User: Which surface of the target, a bacterial colicin, does this antibody Fv cover?

Target sequence: MIENKKKLPDWLRLCASLALLGEIYPNIRMVALKLVNKTLILRYYLDREPTEYDFDSIEVVEMEISSLTTRDEILHSNVECLYSNLPIGKLDYLDGAIYARREYNN

Starting design: VH: QVQLVQSGAEVKKPGSSVKVSCKASGGTGSSKTISWVRQAPGQGLEWMGRILMKRGLPNYAQKFQGRVTITADESTSTAYMELSSLRSEDTAVYYCASKVYIPPKPSSRFAIWGQGTMVTVSS VL: DIQMTQSPSSLSASVGDRVTITCRASQGNDEYFAWYQQKPGKAPKLLIYDGSKLQTGVPSRFSGSGSGTDFTFTISSLQPEDIATYYCQQRDLFEVTFGGGTKVEIK

The two are predicted to dock like this:
Amino acid sequence: MIENKKKLPDWLRLCASLALLGEIYPNIRMVALKLVNKTLILRYYLDREPTEYDFDSIEVVEMEISSLTTRDEILHSNVECLYSNLPIGKLDYLDGAIYARREYNN
Amino acid sequence: QVQLVQSGAEVKKPGSSVKVSCKASGGTGSSKTISWVRQAPGQGLEWMGRILMKRGLPNYAQKFQGRVTITADESTSTAYMELSSLRSEDTAVYYCASKVYIPPKPSSRFAIWGQGTMVTVSS
Amino acid sequence: DIQMTQSPSSLSASVGDRVTITCRASQGNDEYFAWYQQKPGKAPKLLIYDGSKLQTGVPSRFSGSGSGTDFTFTISSLQPEDIATYYCQQRDLFEVTFGGGTKVEIK
């Protein structure tokens, strides 16, 4: 079920999508964002437990977003890498997903 | 485990530049992000900037923008901090530091520190 | 810029005393708040991360609490080896900021 939530700003969708170019790898199931009071939550959902590889990747995306934004837009950020085996439709999309892996329910 | 080893002490004249190196060994816990923090004698800690070594992507503190250049050589696991147009106020111990990741999220905590490099600026 | 006000700048206490240090940030709601111990001639050592979590190998007499802009660091029973300067740390997306430090001495 899609819950009622605020739409991600278009500028943030664009910045985050640009930051993800070249950073998507097979283990990423979904990339979700939330922006509240200039605090960004950036979340990877993974198909395995997180390793240093995943934390390095999400920090790249965080730093690239910072290069495309200002303190008036985003002041704080929190990044998260989470393993989940839930069906993709049950993952918490926060304020919106900017990437969702195609998954087959066989 | 992971150790950060810095280059030796330097004595510099005002107006010159200094370049300090920071070599990571051990592999784990060196999260590919190295920060630079300085401490003038009797003073507190001051963050200068950081670099994502894999991408060579730096961020700088606003105070140092335009004077600091942070670079990396991933093949040698070495980060560099160069500070230009040195003044006597730049006399300090310069540390590199690395963070450690603990799931479910990384943190900006600095769990691993280099030994420090004393830079003295005097005529 | 985040500005950090750490209080007090110094204190003197007896072995066994409870010691409390505070930090106030000018802005932000940063969950990545940390506390460091620094002994003379040494690099800082991480004690508390994420506001309240103990780093591995840190004695349980050290604790952190707080949220938002106000954070507290406590030594429940001061020991002789705790003589050091303590720093708080917060970050925003662009910069990391340290407090001014608190020098702790034994009377």

Expert: The heavy chain covers an acidic helix with exposed hydrophobic side chains, including target Phe55, Val60 and Met63. The light chain covers that helix's end and the following loop, around target Arg71 and Leu75. Numbering is sequential along each chain. All structures and binding effects here are computed, not measured.

User: What happens with heavy-chain R50K, L52A and R55M?

Expert: Arg50 touches target Met63, Leu52 touches Val60 and Met63, and Arg55 forms salt bridges with Glu23 and Glu64. Predicted binding is weaker than for the starting design. No reliable pose emerges, but losing both charge pairing and hydrophobic bulk is a plausible cause.

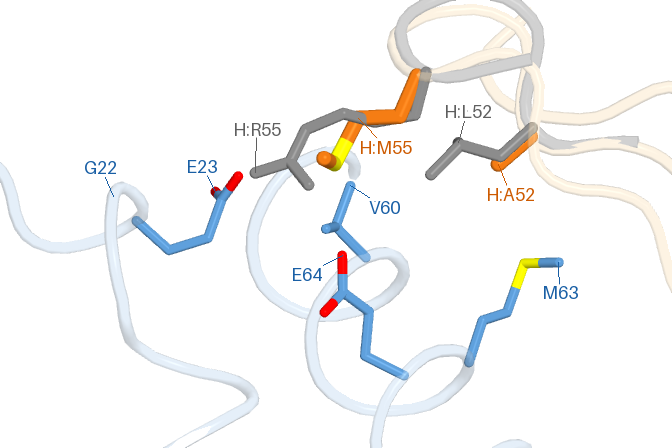
Heavy-chain R55M and L52A are overlaid on the earlier pose near target Glu23, Val60, Met63 and Glu64, with old side chains gray, new ones orange and target residues blue. In every panel, a dashed line is a polar contact in that particular model; the text goes by what most predictions agree on, which may be fewer bonds.

User: And heavy-chain R55I, K99Y and K105M?

Expert: Arg55 pairs with target Glu23 and Glu64, Lys99 pairs with Glu59, and Lys105 grazes Phe55. This candidate's predicted binding is far weaker. Its placement is uncertain; stripping positive charges probably suits this acidic surface poorly.

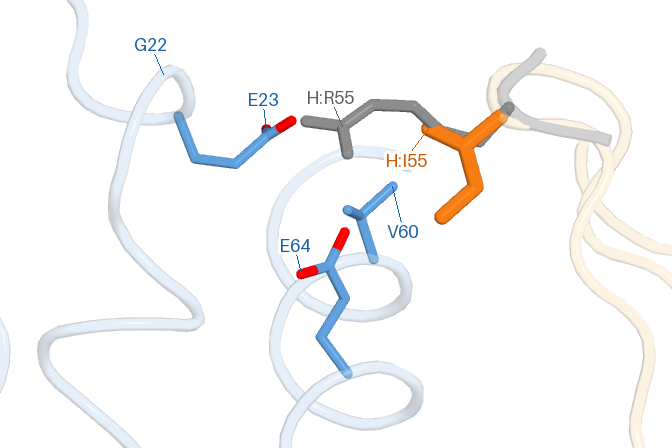
Heavy-chain R55I is overlaid on the earlier pose near target Glu23, Val60 and Glu64.

User: What about heavy-chain T28N and R50K with light-chain L93I?

Expert: Thr28 has no steady contact, and Arg50 touches target Met63. Leu93 lies against target Glu62, Ser66 and Ile74, with a backbone hydrogen bond to Leu75. The set is predicted to be harmless but no improvement, so it is dropped. Lys50 and Ile93 preserve those contacts, as similar side chains often do. Ile93 also rests on target Leu75 and Ser77, while heavy-chain Arg55 loses its bridge to Glu64.

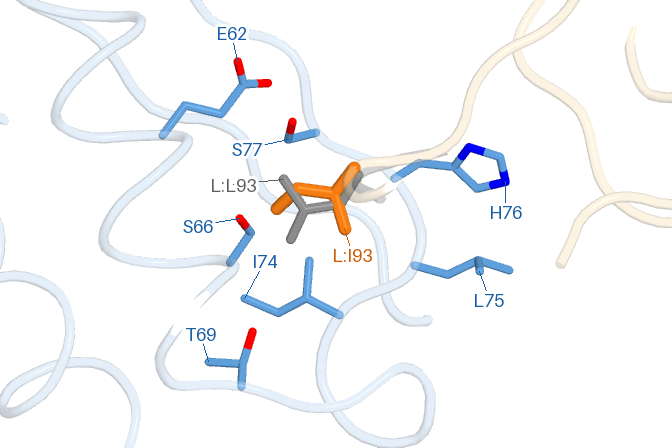
Light-chain L93I is shown with target Glu62, Ser66, Ile74 and Leu75.

User: How about heavy-chain Y101M with light-chain D30L and D92Y?

Expert: Tyr101 rests on target Phe55, Asp30 has no stable partner, and Asp92 pairs with target Arg71 and touches Leu75. The combination is predicted to be very harmful. There is no dependable pose to inspect, though the lost salt bridge may contribute.

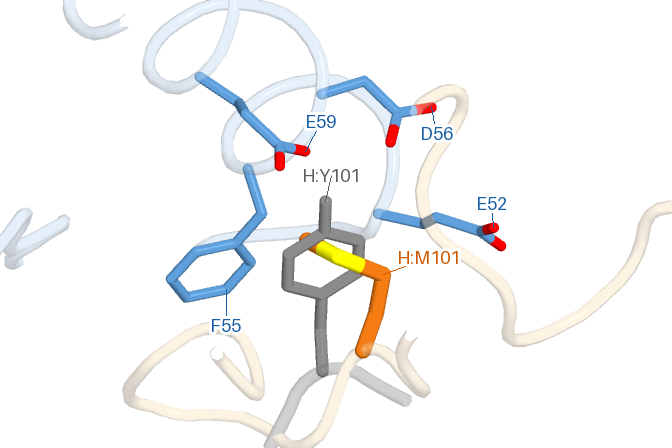
Heavy-chain Y101M is shown with target Phe55, Asp56 and Glu59.

User: What do heavy-chain K32L, Y101K and P103G do?

Expert: Lys32 touches target Asp56, Tyr101 touches Phe55, and Pro103 makes no lasting contact. Predicted binding is about unchanged, so the starting design stays. The pose shifts, with Lys101 only brushing target Asp56. Light-chain Asp92 trades target Arg71 and Leu75 for His76, so gains and losses may cancel.

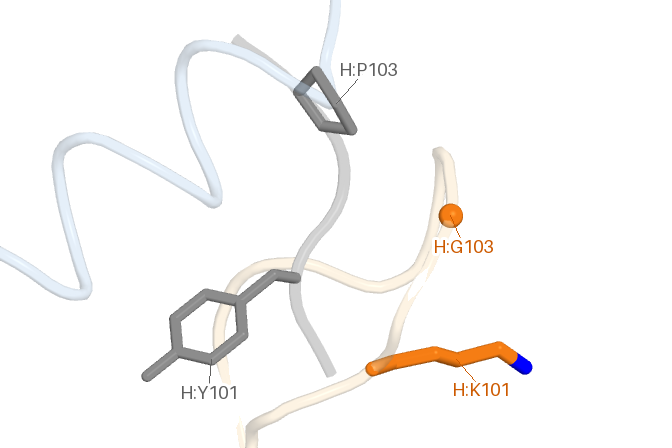
Heavy-chain Y101K and P103G are shown with the old binder overlaid on the new pose.

User: And heavy-chain R55D with light-chain Y32S and D92Q?

Expert: Arg55 bridges to target Glu23 and Glu64, Tyr32 skims the strand from Ser77 to Val79, and Asp92 pairs with Arg71. Predicted binding is much weaker, and the pose is unresolved. Asp55 would probably repel the glutamates, while neutral Gln92 cannot form a salt bridge.

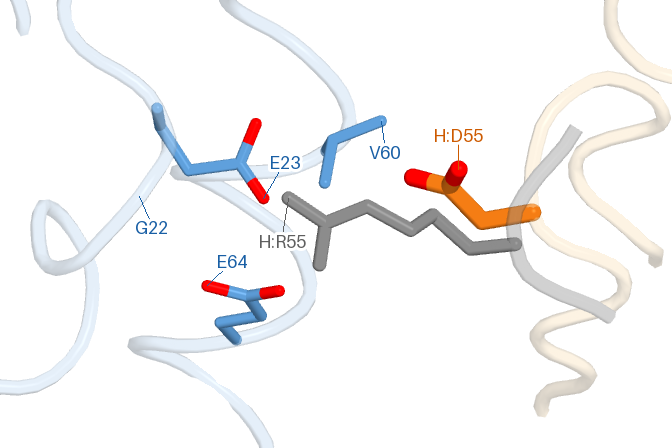
Heavy-chain R55D is shown with target Glu23, Val60 and Glu64.

User: What about heavy-chain L52Y and R55A?

Expert: Leu52 covers target Val60 and Met63, beside Arg55's salt bridges. The pair is predicted to be harmful and gives no trustworthy pose. Every candidate lacking Arg55 so far fares worse, suggesting that it matters, although it never changes alone.

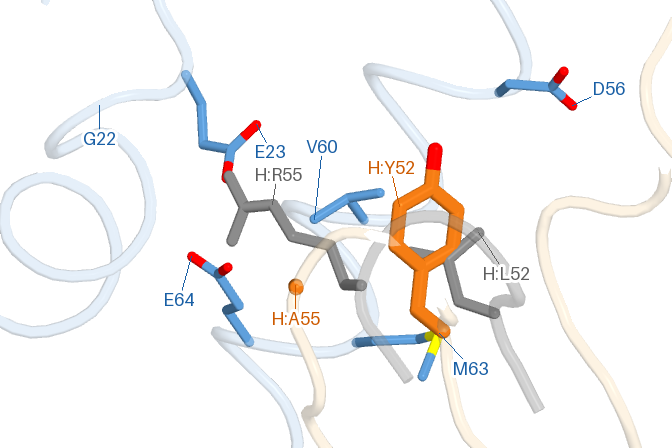
Heavy-chain L52Y and R55A are shown with target Glu23, Val60, Met63 and Glu64.

User: How do heavy-chain P58T and light-chain Y32F fare?

Expert: Pro58 has no steady contact, and Tyr32 only skims the target strand. Predicted binding is stronger, making this the best design so far. Phe32 settles against target His76 and Ser77, and light-chain Glu31 gains a hydrogen bond to Asn78. Removing the hydroxyl may let the ring sit closer, though Thr58 could act indirectly.

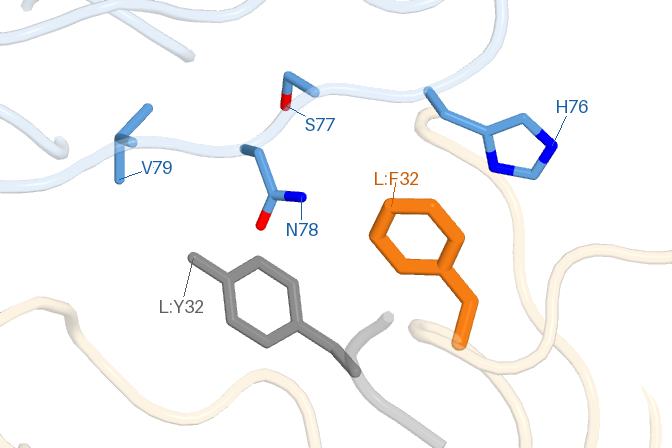
Light-chain Y32F is shown with target His76, Ser77 and Asn78.

User: On that design, what about heavy-chain L52V and light-chain F94R?

Expert: Leu52 touches target Val60 and Met63, while Phe94 leans on Thr70 and Arg71. These mutations are predicted to be helpful, and both carry forward. Val52 keeps the same partners. Arg94 hydrogen-bonds to the target backbone at Ser66, Thr69, Thr70 and Ile74, probably because its guanidinium suits the exposed carbonyls where the helix ends. Heavy-chain Lys54 also gains a salt bridge to target Glu23.

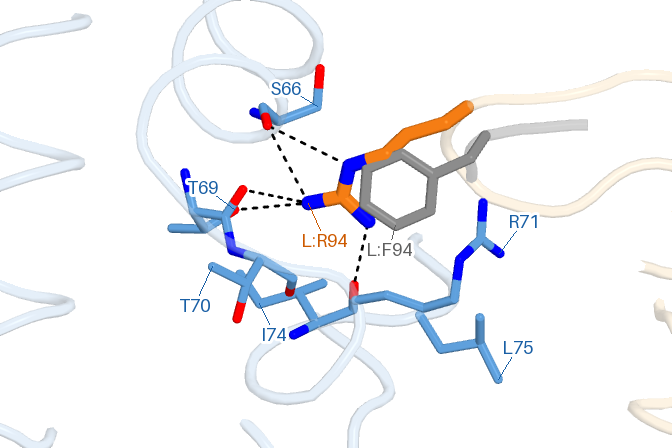
Light-chain F94R is shown with target Ser66, Thr69, Thr70 and Ile74.

User: And heavy-chain T28A with light-chain F32L?

Expert: Thr28 grazes target Glu52, and Phe32 now rests on Asn78. Against the best design so far, predicted binding is weaker. Neither replacement holds a contact; leucine may lack the reach and flat face needed against the strand.

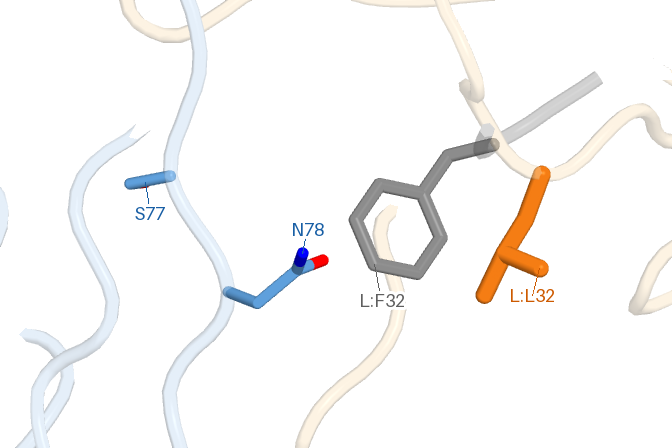
Light-chain F32L is shown with target Ser77 and Asn78.

User: What about heavy-chain R50H and Y101P with light-chain L93F?

Expert: Arg50 touches target Met63, Tyr101 touches Phe55, and Leu93 sits among Glu62, Ser66 and Ile74, backbone-bonded to Leu75. The set is predicted to be harmful. His50 keeps its partner, but the pose shifts, Pro101 loses target Phe55, and Phe93 loses the backbone bond despite touching more residues. Its bulky ring may push the backbones apart.

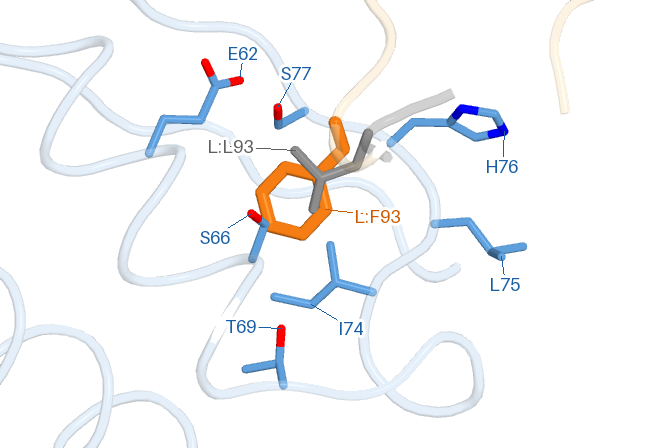
Light-chain L93F is shown with target Glu62, Ser66, Ile74 and Leu75.

User: How about heavy-chain L57I with light-chain R94F?

Expert: Leu57 lies on target Met63 and Glu64, and Arg94 bonds to the helix end and loop. Predicted binding comes out weaker. Ile57 keeps its partners, whereas Phe94 rests on target Arg71 and Leu75 without those hydrogen bonds. This again points to Arg94, though neither comparison isolates it.

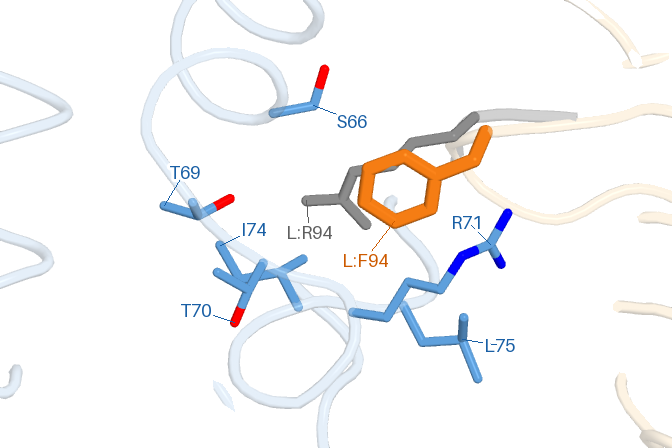
Light-chain R94F is shown with target Ser66, Thr70, Arg71 and Leu75.

User: What happens with heavy-chain K32L, L57K and Y101K?

Expert: Lys32 touches target Asp56, Leu57 touches Met63 and Glu64, and Tyr101 touches Phe55. This candidate has stronger predicted binding and becomes the best design so far. Lys57 lies along target Val60 and Met63 and pairs with Glu64, Lys101 pairs with Asp56 and Glu59, and Leu32 only brushes Asp56. Better charge matching is the likely reason. K32L and Y101K brought no gain earlier alongside P103G, so Lys57 or the changed background may matter.

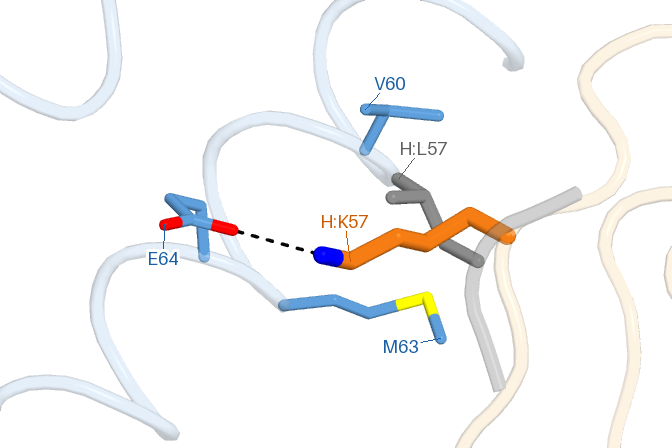
Heavy-chain L57K is shown near target Val60, Met63 and Glu64, with the old binder overlaid on the new pose.

User: And light-chain D92E, L93I and E95G?

Expert: Asp92 pairs with target Arg71 and touches Leu75, Leu93 remains among Glu62, Ser66 and Ile74, and Glu95 no longer has a steady partner. Together the mutations are predicted to be helpful, and all are kept. Glu92 retains the salt bridge, while Ile93 keeps the backbone bond and adds contact with target Leu75 and Ser77. Light-chain Gln27 and Arg91 gain hydrogen bonds to target Lys38 and Asn78, respectively. L93I appeared earlier in a neutral set, so the longer Glu92 or flexible Gly95 may help the loop settle.

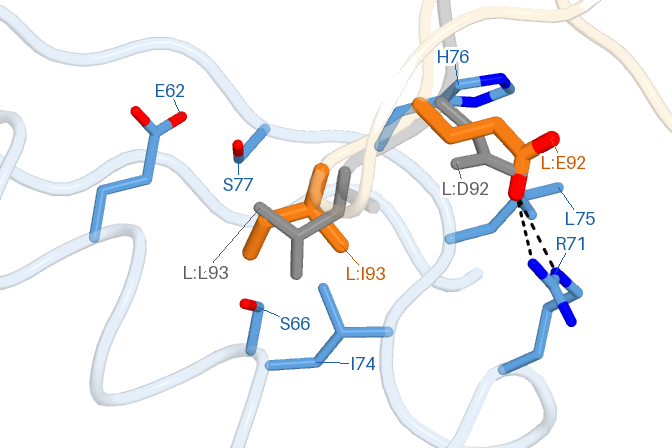
Light-chain L93I and D92E are shown with target Arg71, Ile74, Leu75 and Ser77.

User: What about heavy-chain S30H and K101R with light-chain Q27I?

Expert: Ser30 grazes target Glu52, Lys101 now pairs with Asp56, and Gln27 bonds to Lys38 and touches Leu75. Predicted binding is about the same, so these are not kept. Arg101 bridges to target Glu52, Asp56 and Glu59 and touches Phe55, but Ile27 loses the hydrogen bond. The effects may offset each other, or extra exposed salt bridges may add little.

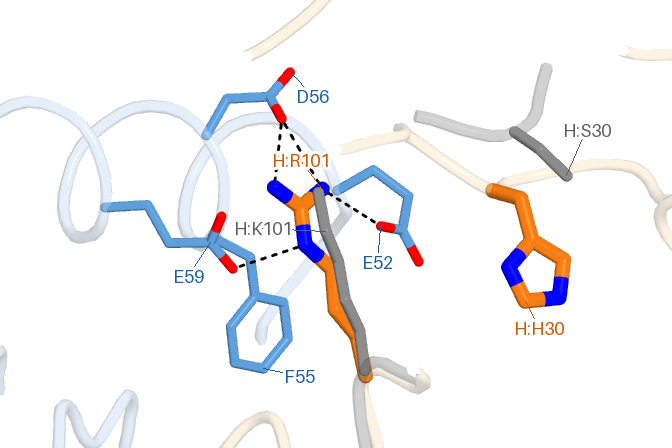
Heavy-chain K101R and S30H are shown with target Glu52, Phe55, Asp56 and Glu59.

User: Which design is best overall?

Expert: It carries heavy-chain K32L, L52V, L57K, P58T and Y101K, with light-chain Y32F, D92E, L93I, F94R and E95G. Its predicted binding is far stronger than the starting design's, and its interface is confidently modelled.

Final design: VH: QVQLVQSGAEVKKPGSSVKVSCKASGGTGSSLTISWVRQAPGQGLEWMGRIVMKRGKTNYAQKFQGRVTITADESTSTAYMELSSLRSEDTAVYYCASKVKIPPKPSSRFAIWGQGTMVTVSS VL: DIQMTQSPSSLSASVGDRVTITCRASQGNDEFFAWYQQKPGKAPKLLIYDGSKLQTGVPSRFSGSGSGTDFTFTISSLQPEDIATYYCQQREIRGVTFGGGTKVEIK

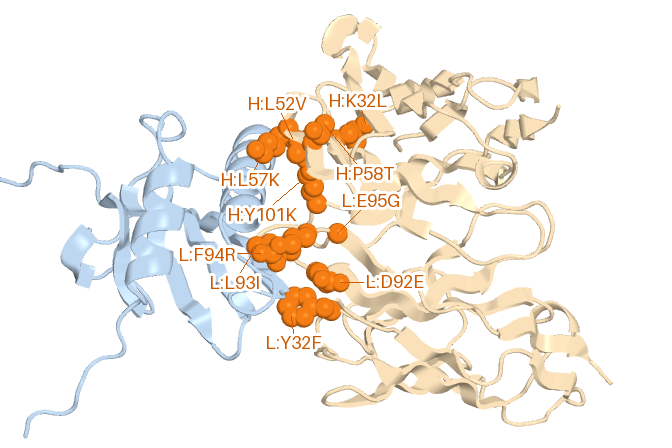
The whole final complex is shown with the target pale blue, the binder pale orange and side chains that differ from the start as orange spheres.

User: What does this target want from a binder?

Expert: The predictions favor positive heavy-chain side chains along the acidic face: Arg55 at target Glu23, Lys57 at Glu64, Lys99 at Glu59 and Lys101 at Asp56. A modest aliphatic residue at heavy-chain position 52 suits target Val60.

On the light chain, they favor phenylalanine at 32 against the target strand, an acid at 92 for Arg71, isoleucine or leucine at 93 with its backbone bond to Leu75, and arginine at 94 for the helix end and loop.

Because the mutations come in groups, these preferences are inferences. The predictions argue against neutral or acidic residues at heavy-chain position 55 and, on the light chain, against removing the ring at 32, neutralizing 92, or placing phenylalanine at 93 or 94.